# A nanobody against an AsnC family regulator

The target is an AsnC family transcriptional regulator from Rhodobacterales, possibly a single domain of it, with the sequence: MQCVFIQLQCEIGKTYDVAEAIVFREFHSEIYSTSGNFDLLIKAYVPDGDDIGRFVDVNLSGIDGIVRSYTTLTFKAF

The starting binder is a nanobody of 124 residues: QVQLVESVGGLVQPGDSLRLSCAASGPGVGRYSMAWFRQVPGKEREFVSHINRKGKSTYADSVEGRFTISRDSAKRTVYLQMNTLAPEDTAAYYCAAKRLRVDIGRIGKADESWGQGTLVTVSS

The two are predicted to dock like this:
């Protein structure tokens, strides 16, 4: 498993609707509402050998209210 | 705690349609969003569809265009209309209810209920 962090910018007023859709998809380990340029931060684990970009695309597909996403890969936990 | 009871599933042929229902009872049922999941033995359960308290629905890519989730006006029954069924749709189907809570910046599910599951078999 590889740990990734996904940040989402949401349409105004849709942050919690987006968060709920993500929670039902059950790919997240943790999810937070955040301040700054993004509205949600998602921690997820991607199976080794899976395409990380496709993993994100598939799990966010069909969720209304996402403006953009940004995925950060991790290499080592300290 | 909301209690969930699914309808009886069935054995159908490829291309057939089947409609599942899930009756919800208990305090505050209208505050829950509802979903369908499915599970093939030996695999992780798979998201199928979700309908929120405002009636907005979302679908997994594998079922979009074929399946439709809906909820009655009293919010006590959720349905899954499954069209153009194929053998790969064979699974145990579970109804779920979740009420989302936010705790100190972290979004968590405060309450969660699951139905007993109902088997849908599409012959190969």

The site on the target includes a helical face running from Tyr16 to Arg25, the loop residue Glu26, a strand from Glu30 to Ser33, and a loop from Ser61 to Asp64. The nanobody meets it with its complementarity-determining regions (CDRs) and part of its framework. Residues are numbered sequentially along each chain, without an antibody numbering scheme.

All structures and changes in binding described here come from computation, and none has been measured. Each design makes one mutation in the best binder so far, called the reference, which is initially the starting sequence.

## Along the target helix

With tyrosine in place of the binder's Leu100, we would expect binding to be far weaker than the reference's. The leucine, in CDR3, rests against Ala19, Glu20 and Val23 of the target helix. The tyrosine design yields no reliable model of the complex, so its contacts cannot be examined. A plausible inference is that the rigid ring is too large for the space against the helix, and the leucine stays.

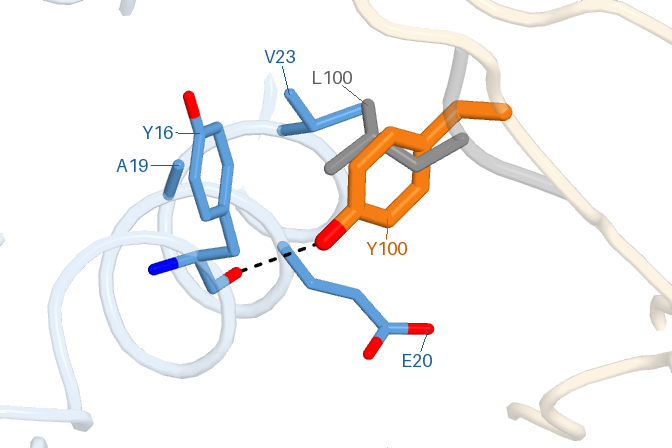
Tyrosine in place of Leu100 beside target Tyr16, Ala19, Glu20 and Val23, with the old side chain gray, the new one orange and the target's residues blue, as in all the close-ups. Here and below, any dashes link polar atoms that lie close in one sampled model; the text goes by what most predictions agree on, which may be fewer bonds.

In the model, asparagine in place of Thr58, in CDR2, appears to leave the binder much better at binding the target. The threonine only grazes the target's Arg25 and Gly62, whereas the asparagine forms a hydrogen bond with Arg25. Its amide carries polar atoms further from the backbone than the threonine hydroxyl does, which may be what brings the arginine within reach. This design becomes the reference.

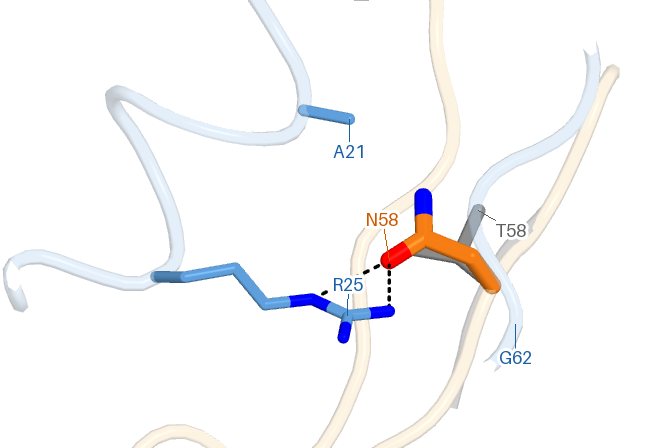
Asparagine in place of Thr58, with target Ala21, Arg25 and Gly62.

## CDR3 at the target strand

The design with tryptophan in place of the binder's Ile107, set against the reference, is predicted to be a far weaker binder. The isoleucine packs against the target's Ile31, and the two backbones share a hydrogen bond. Tryptophan gives this up, lying instead against the target's Thr15, Tyr16, Ala19 and Ser33 and hydrogen bonding to that serine.

The disturbance spreads along CDR3: Leu100 leaves the target's Val23, Arg106 leaves its Tyr32, and Gly105 loses a backbone hydrogen bond to its Ser33. The bulky indole seems to pull the loop out of register with the strand, a cost its new contacts do not repay. Ile107 is retained.

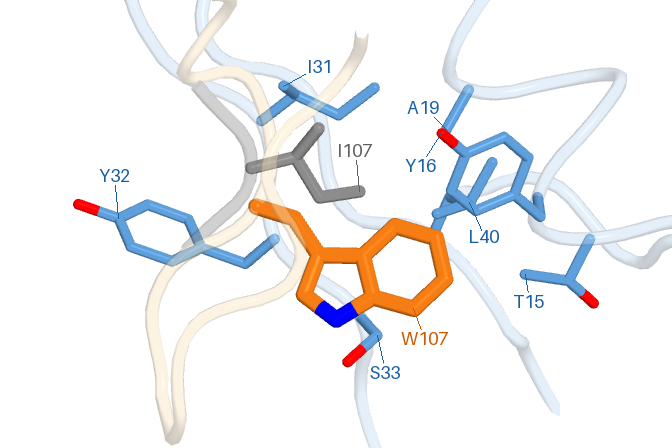
Tryptophan in place of Ile107, with target Thr15, Tyr16, Ala19, Ile31, Tyr32, Ser33 and Leu40.

Leucine in place of Val102, also in CDR3, can be thought of as neutral for predicted binding. Either side chain lies against the target's Tyr16, and in the leucine design the binder's Leu100 picks up contacts with Tyr16 and Ala19. Both aliphatic residues evidently suit the aromatic ring, but the extra packing brings no clear benefit, and the reference is unchanged.

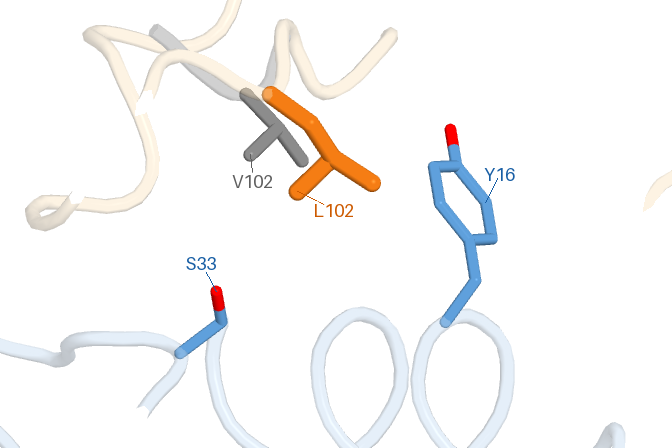
Leucine in place of Val102, with target Tyr16 and Ser33.

For the design with proline in place of the binder's Gly105, we would expect weaker binding than the reference's. The glycine forms a backbone hydrogen bond with the target's Ser33, while proline lacks this bond and merely brushes the target's Tyr32. Proline has no amide hydrogen and restricts the backbone's angles, so it may be poorly suited to a loop that runs alongside a strand. It is not adopted.

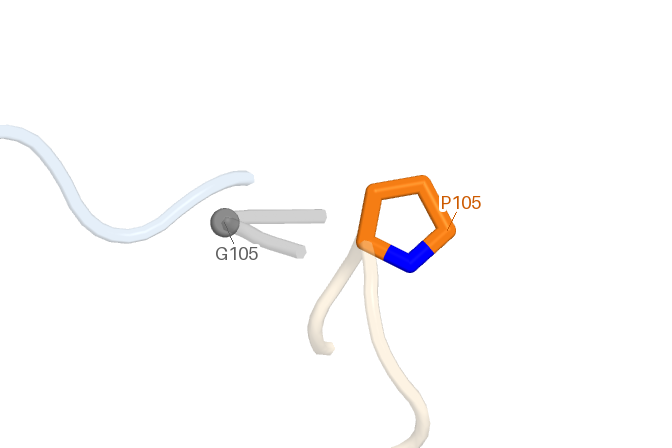
Proline in place of Gly105, with the old binder overlaid on the new pose and no target residue near enough to be drawn.

## The centre and rim of the interface

Isoleucine in place of His50, in CDR2, appears in the model to leave the binder far worse at binding the target. The histidine hydrogen bonds to the target's Glu20 and packs against Glu20, Ala21 and Phe24. With isoleucine, the complex cannot be modelled with confidence. The flat, polar imidazole probably serves the carboxylate and the nonpolar surface at once, as a branched hydrocarbon cannot, although this design does not separate those roles. His50 stays.

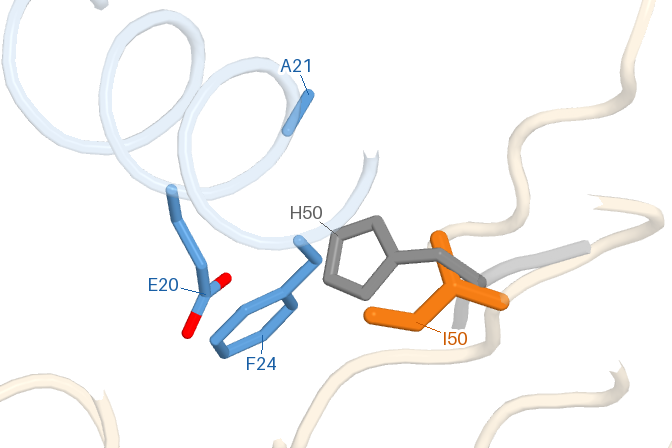
Isoleucine in place of His50, with target Glu20, Ala21 and Phe24.

The design with serine in place of Lys56, also in CDR2, is predicted to bind about as well as the reference. The lysine lies against the target's Asp64, whereas the short serine makes no lasting contact. A hydrogen bond from the backbone of the binder's Tyr59 to the target's Arg25 also disappears. Neither interaction seems to contribute much, despite the complementary charges of lysine and aspartate. With nothing gained, the lysine remains.

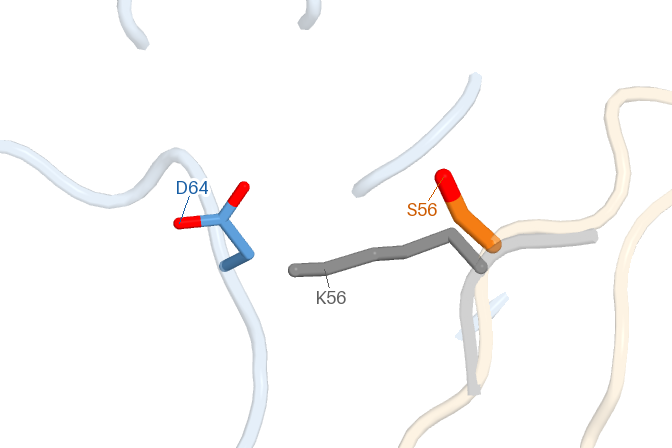
Serine in place of Lys56, with target Asp64.

## The strand edge

Glutamine in place of the binder's Gly105 amounts to a neutral mutation for computed binding. Like proline, it loses the backbone hydrogen bond to the target's Ser33 and only skims the target's Tyr32. That bond therefore appears dispensable, and its loss alone cannot explain the proline result, for which backbone rigidity is the likelier cause. The reference keeps its glycine.

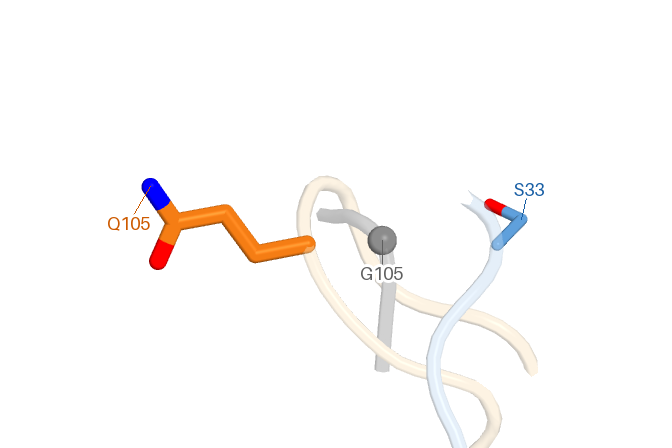
Glutamine in place of Gly105, with target Ser33.

With arginine in place of Gly105, we would expect binding to be weaker than the reference's. The bond to the target's Ser33 is again lost, leaving glancing contact with the target's Tyr32 and Ser33, and the binder's Tyr59 lets go of the target's Arg25. Each of these losses is tolerated in another design, so the contacts offer no clear explanation. An added positive charge beside the binder's Arg106 may be unfavorable. The mutation is set aside.

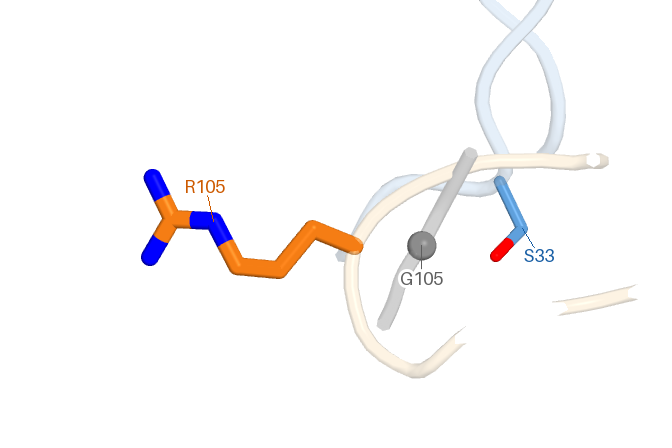
Arginine in place of Gly105, with target Ser33.

## CDR1 and CDR2

In the model, glycine in place of the binder's own Ser33, in CDR1, appears to improve binding to the target. The serine hydrogen bonds to the target's Glu20 and packs against its Phe24. Glycine scarcely reaches either, and the bond from the binder's Tyr59 to the target's Arg25 is lost too. The contacts do not account for the gain, though removing the side chain may ease crowding or free the backbone. This design becomes the reference, now carrying Gly33 and Asn58.

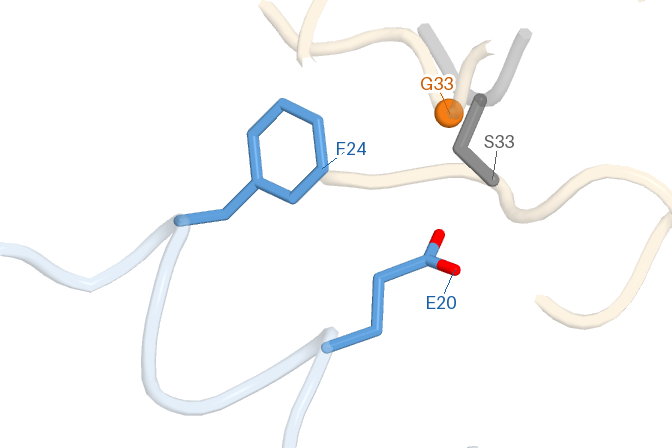
Glycine in place of the binder's Ser33, with target Glu20 and Phe24.

Set against this reference, the design with histidine in place of the binder's Lys56 is a roughly equivalent binder by prediction. The lysine's contact with the target's Asp64 goes, and the histidine finds no steady partner. As with serine, this suggests that little depends on reaching Asp64, and the mutation is not carried forward.

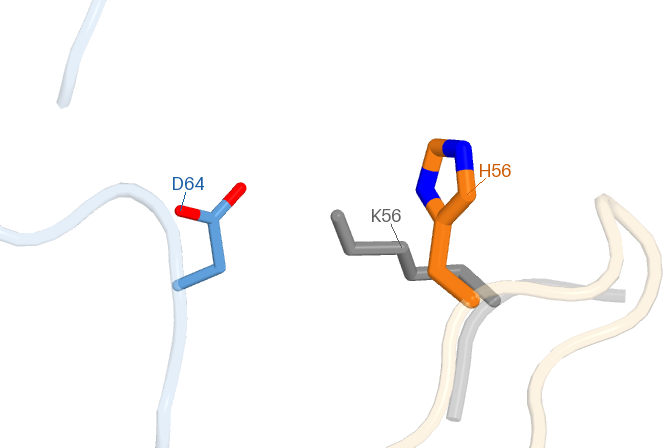
Histidine in place of Lys56, with target Asp64.

Methionine in place of Tyr59, in CDR2, can be regarded as neutral for predicted binding. The tyrosine sits at the fringe of the target's Arg25, Ser61 and Gly62, and methionine stays just as loosely near Arg25 and Ser61. The hydrogen bond seen at this position in some designs uses the backbone, so the ring probably has little to do at the interface. The tyrosine is kept.

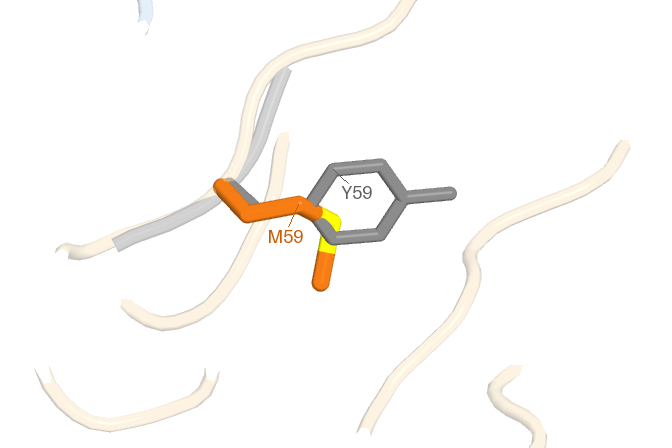
Methionine in place of Tyr59, with no target residue near enough to be drawn.

## The nonpolar surface under CDR3

For isoleucine in place of the binder's Leu100, we would expect binding on par with the reference's. Isoleucine preserves the packing against the target's Ala19, Glu20 and Val23 and also reaches Tyr16. Taken with the tyrosine design, this suggests that the position suits a medium-sized aliphatic side chain, with its branching mattering little. The reference retains leucine.

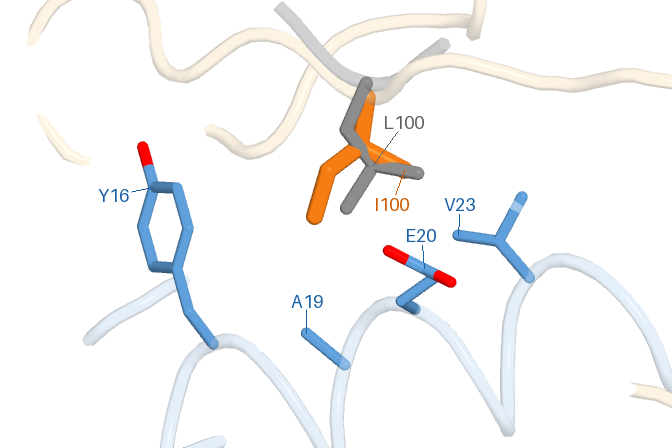
Isoleucine in place of Leu100, with target Tyr16, Ala19, Glu20 and Val23.

Valine in place of Lys109, in CDR3, appears in the model to leave the binder better at binding the target. The lysine has no persistent contact, while valine lightly touches the target's Val23. Elsewhere, the binder's Tyr59 regains its backbone bond to the target's Arg25, and the binder's Glu112 no longer sits close to the like-charged Glu26 of the target. A compact nonpolar residue may let the loop settle with less repulsion, although these effects cannot be told apart. Val109 joins Gly33 and Asn58 in the new reference.

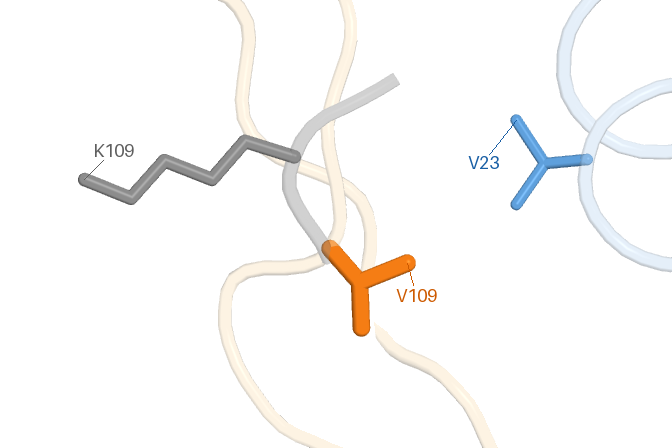
Valine in place of Lys109, with target Val23.

The design with leucine in place of the binder's Arg106 is computed to be about equal to the reference as a binder. Both residues pack against the target's Tyr32, suggesting that a stretch of hydrocarbon suffices and the charge is not needed. The bond from the binder's Tyr59 to the target's Arg25 drops out again without evident cost. Arg106 stays.

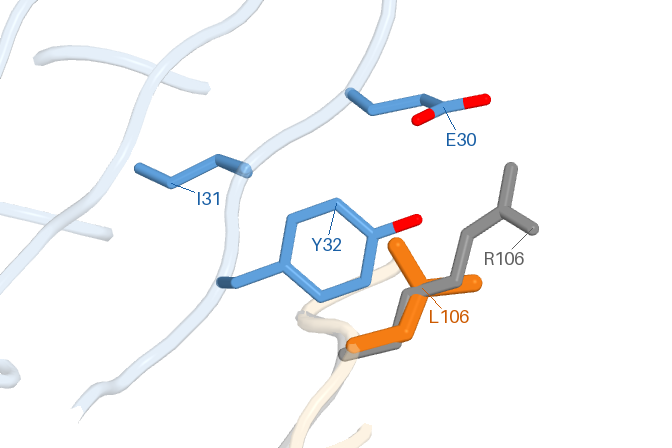
Leucine in place of Arg106, with target Glu30, Ile31 and Tyr32.

Phenylalanine in place of the binder's Val109 is best thought of as a downgrade to predicted binding. Where valine just meets the target's Val23, the ring packs against both Val23 and Phe24, and the binder's Ile107 gains contact with the target's Ala19. The added contacts do not explain the decline. Accommodating the ring may strain the loop, and valine is retained.

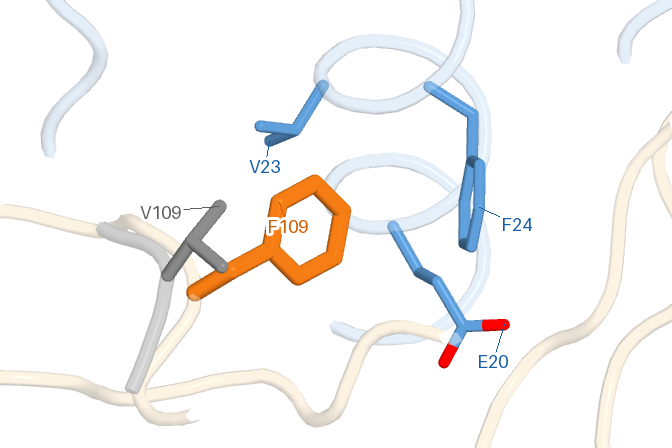
Phenylalanine in place of Val109, with target Glu20, Val23 and Phe24.

## The margins of CDR3 and CDR2

With leucine in place of the binder's Gly105, we would expect binding to match the reference's. The backbone bond to the target's Ser33 gives way to slight contact with its Tyr32, while the target's Tyr16 gains the binder's Leu100 as a partner and loses Ile107. Leucine and glutamine are both uncharged and allow an ordinary backbone, which may be why they are tolerated where arginine and proline are not. Neither displaces the glycine.

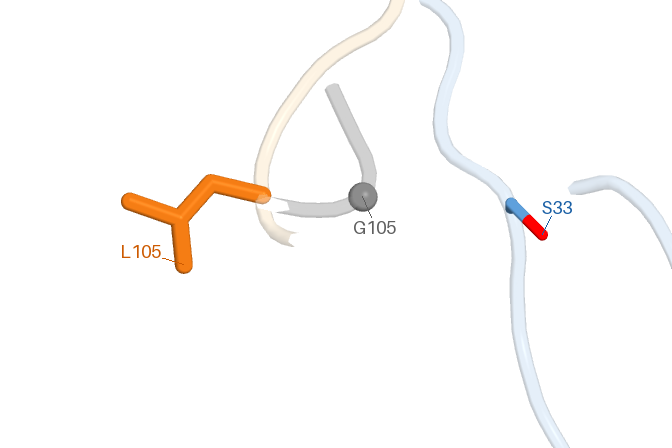
Leucine in place of Gly105, with target Ser33.

In the model, tyrosine in place of the binder's Lys56 appears to leave binding no better or worse. The contact moves from the target's Asp64 to its Asp17, against which the binder's Lys54 now also packs, and the binder's Tyr59 loses its bond to the target's Arg25. Such different side chains perform alike at position 56 that it is probably a permissive part of the rim. The reference stands.

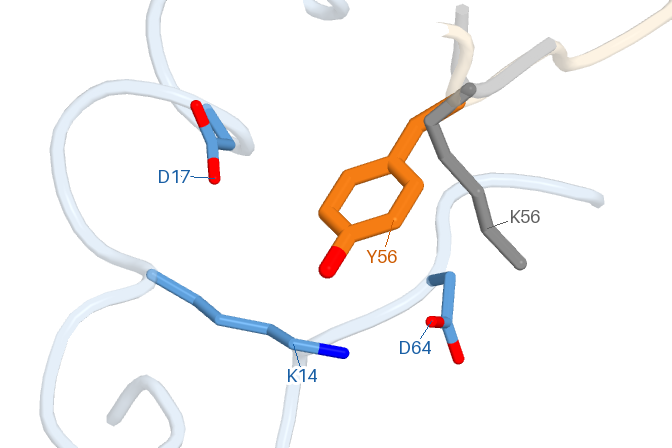
Tyrosine in place of Lys56, with target Lys14, Asp17 and Asp64.

The design with tyrosine in place of the binder's Val109, set against the reference, is predicted to be a weaker binder. Tyrosine makes only the same faint contact with the target's Val23, so the contacts reveal no cause. Since both aromatic residues fare worse, whether or not they pack on the helix, bulk is a likelier liability than the hydroxyl. Valine remains.

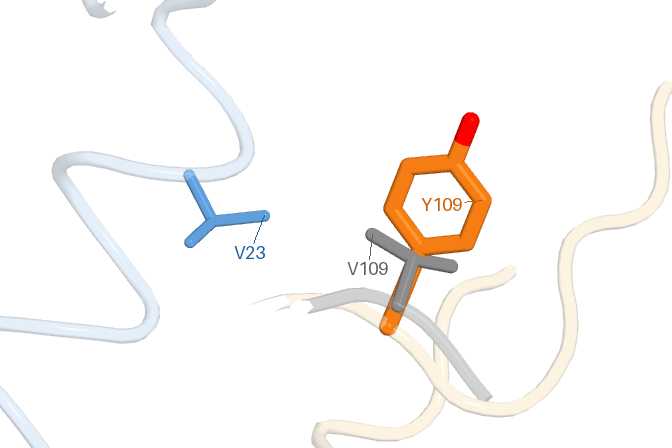
Tyrosine in place of Val109, with target Val23.

## What the target asks of a binder

The best design overall carries glycine in place of Ser33, asparagine in place of Thr58 and valine in place of Lys109. It is predicted to bind far better than the starting nanobody, with a confidently modelled interface, and its sequence is: QVQLVESVGGLVQPGDSLRLSCAASGPGVGRYGMAWFRQVPGKEREFVSHINRKGKSNYADSVEGRFTISRDSAKRTVYLQMNTLAPEDTAAYYCAAKRLRVDIGRIGVADESWGQGTLVTVSS

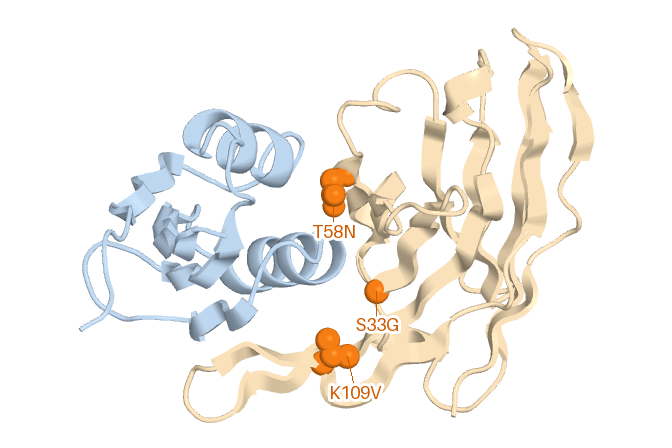
The whole final complex, with the target pale blue, the binder pale orange and the side chains that differ from the start shown as orange spheres.

The predictions favor a binder that covers the target helix with closely fitting side chains and pairs CDR3 with the neighboring strand. In the binder, this means histidine at 50 against the target's Glu20, Ala21 and Phe24, leucine or isoleucine at 100 against Glu20 and Val23, and isoleucine at 107 against Tyr16 and Ile31, with a backbone bond to the latter. Asparagine at 58, hydrogen bonded to the target's Arg25, gives the largest predicted gain. Glycine is favored over serine at 33, and a compact valine at 109, for reasons the contacts make less clear.

The binder's Ala35, Phe37, Phe47 and Lys98 surround the target's Phe24. Its Arg45 and Lys98 form salt bridges with the target's Glu26, and its Lys54 with Asp17. These residues persist from start to finish, but none is mutated, so their individual worth is untested. Binder positions 56, 59, 102 and 106 accept the alternatives tried with no clear change in predicted binding, and 105 accepts glutamine or leucine.

The predictions disfavor the large aromatic residues tried at binder positions 100, 107 and 109, isoleucine at 50, and proline or arginine at 105. Against this surface, they favor side chains that fit the available space and leave CDR3 aligned with the strand, even where a larger one would touch more of the target.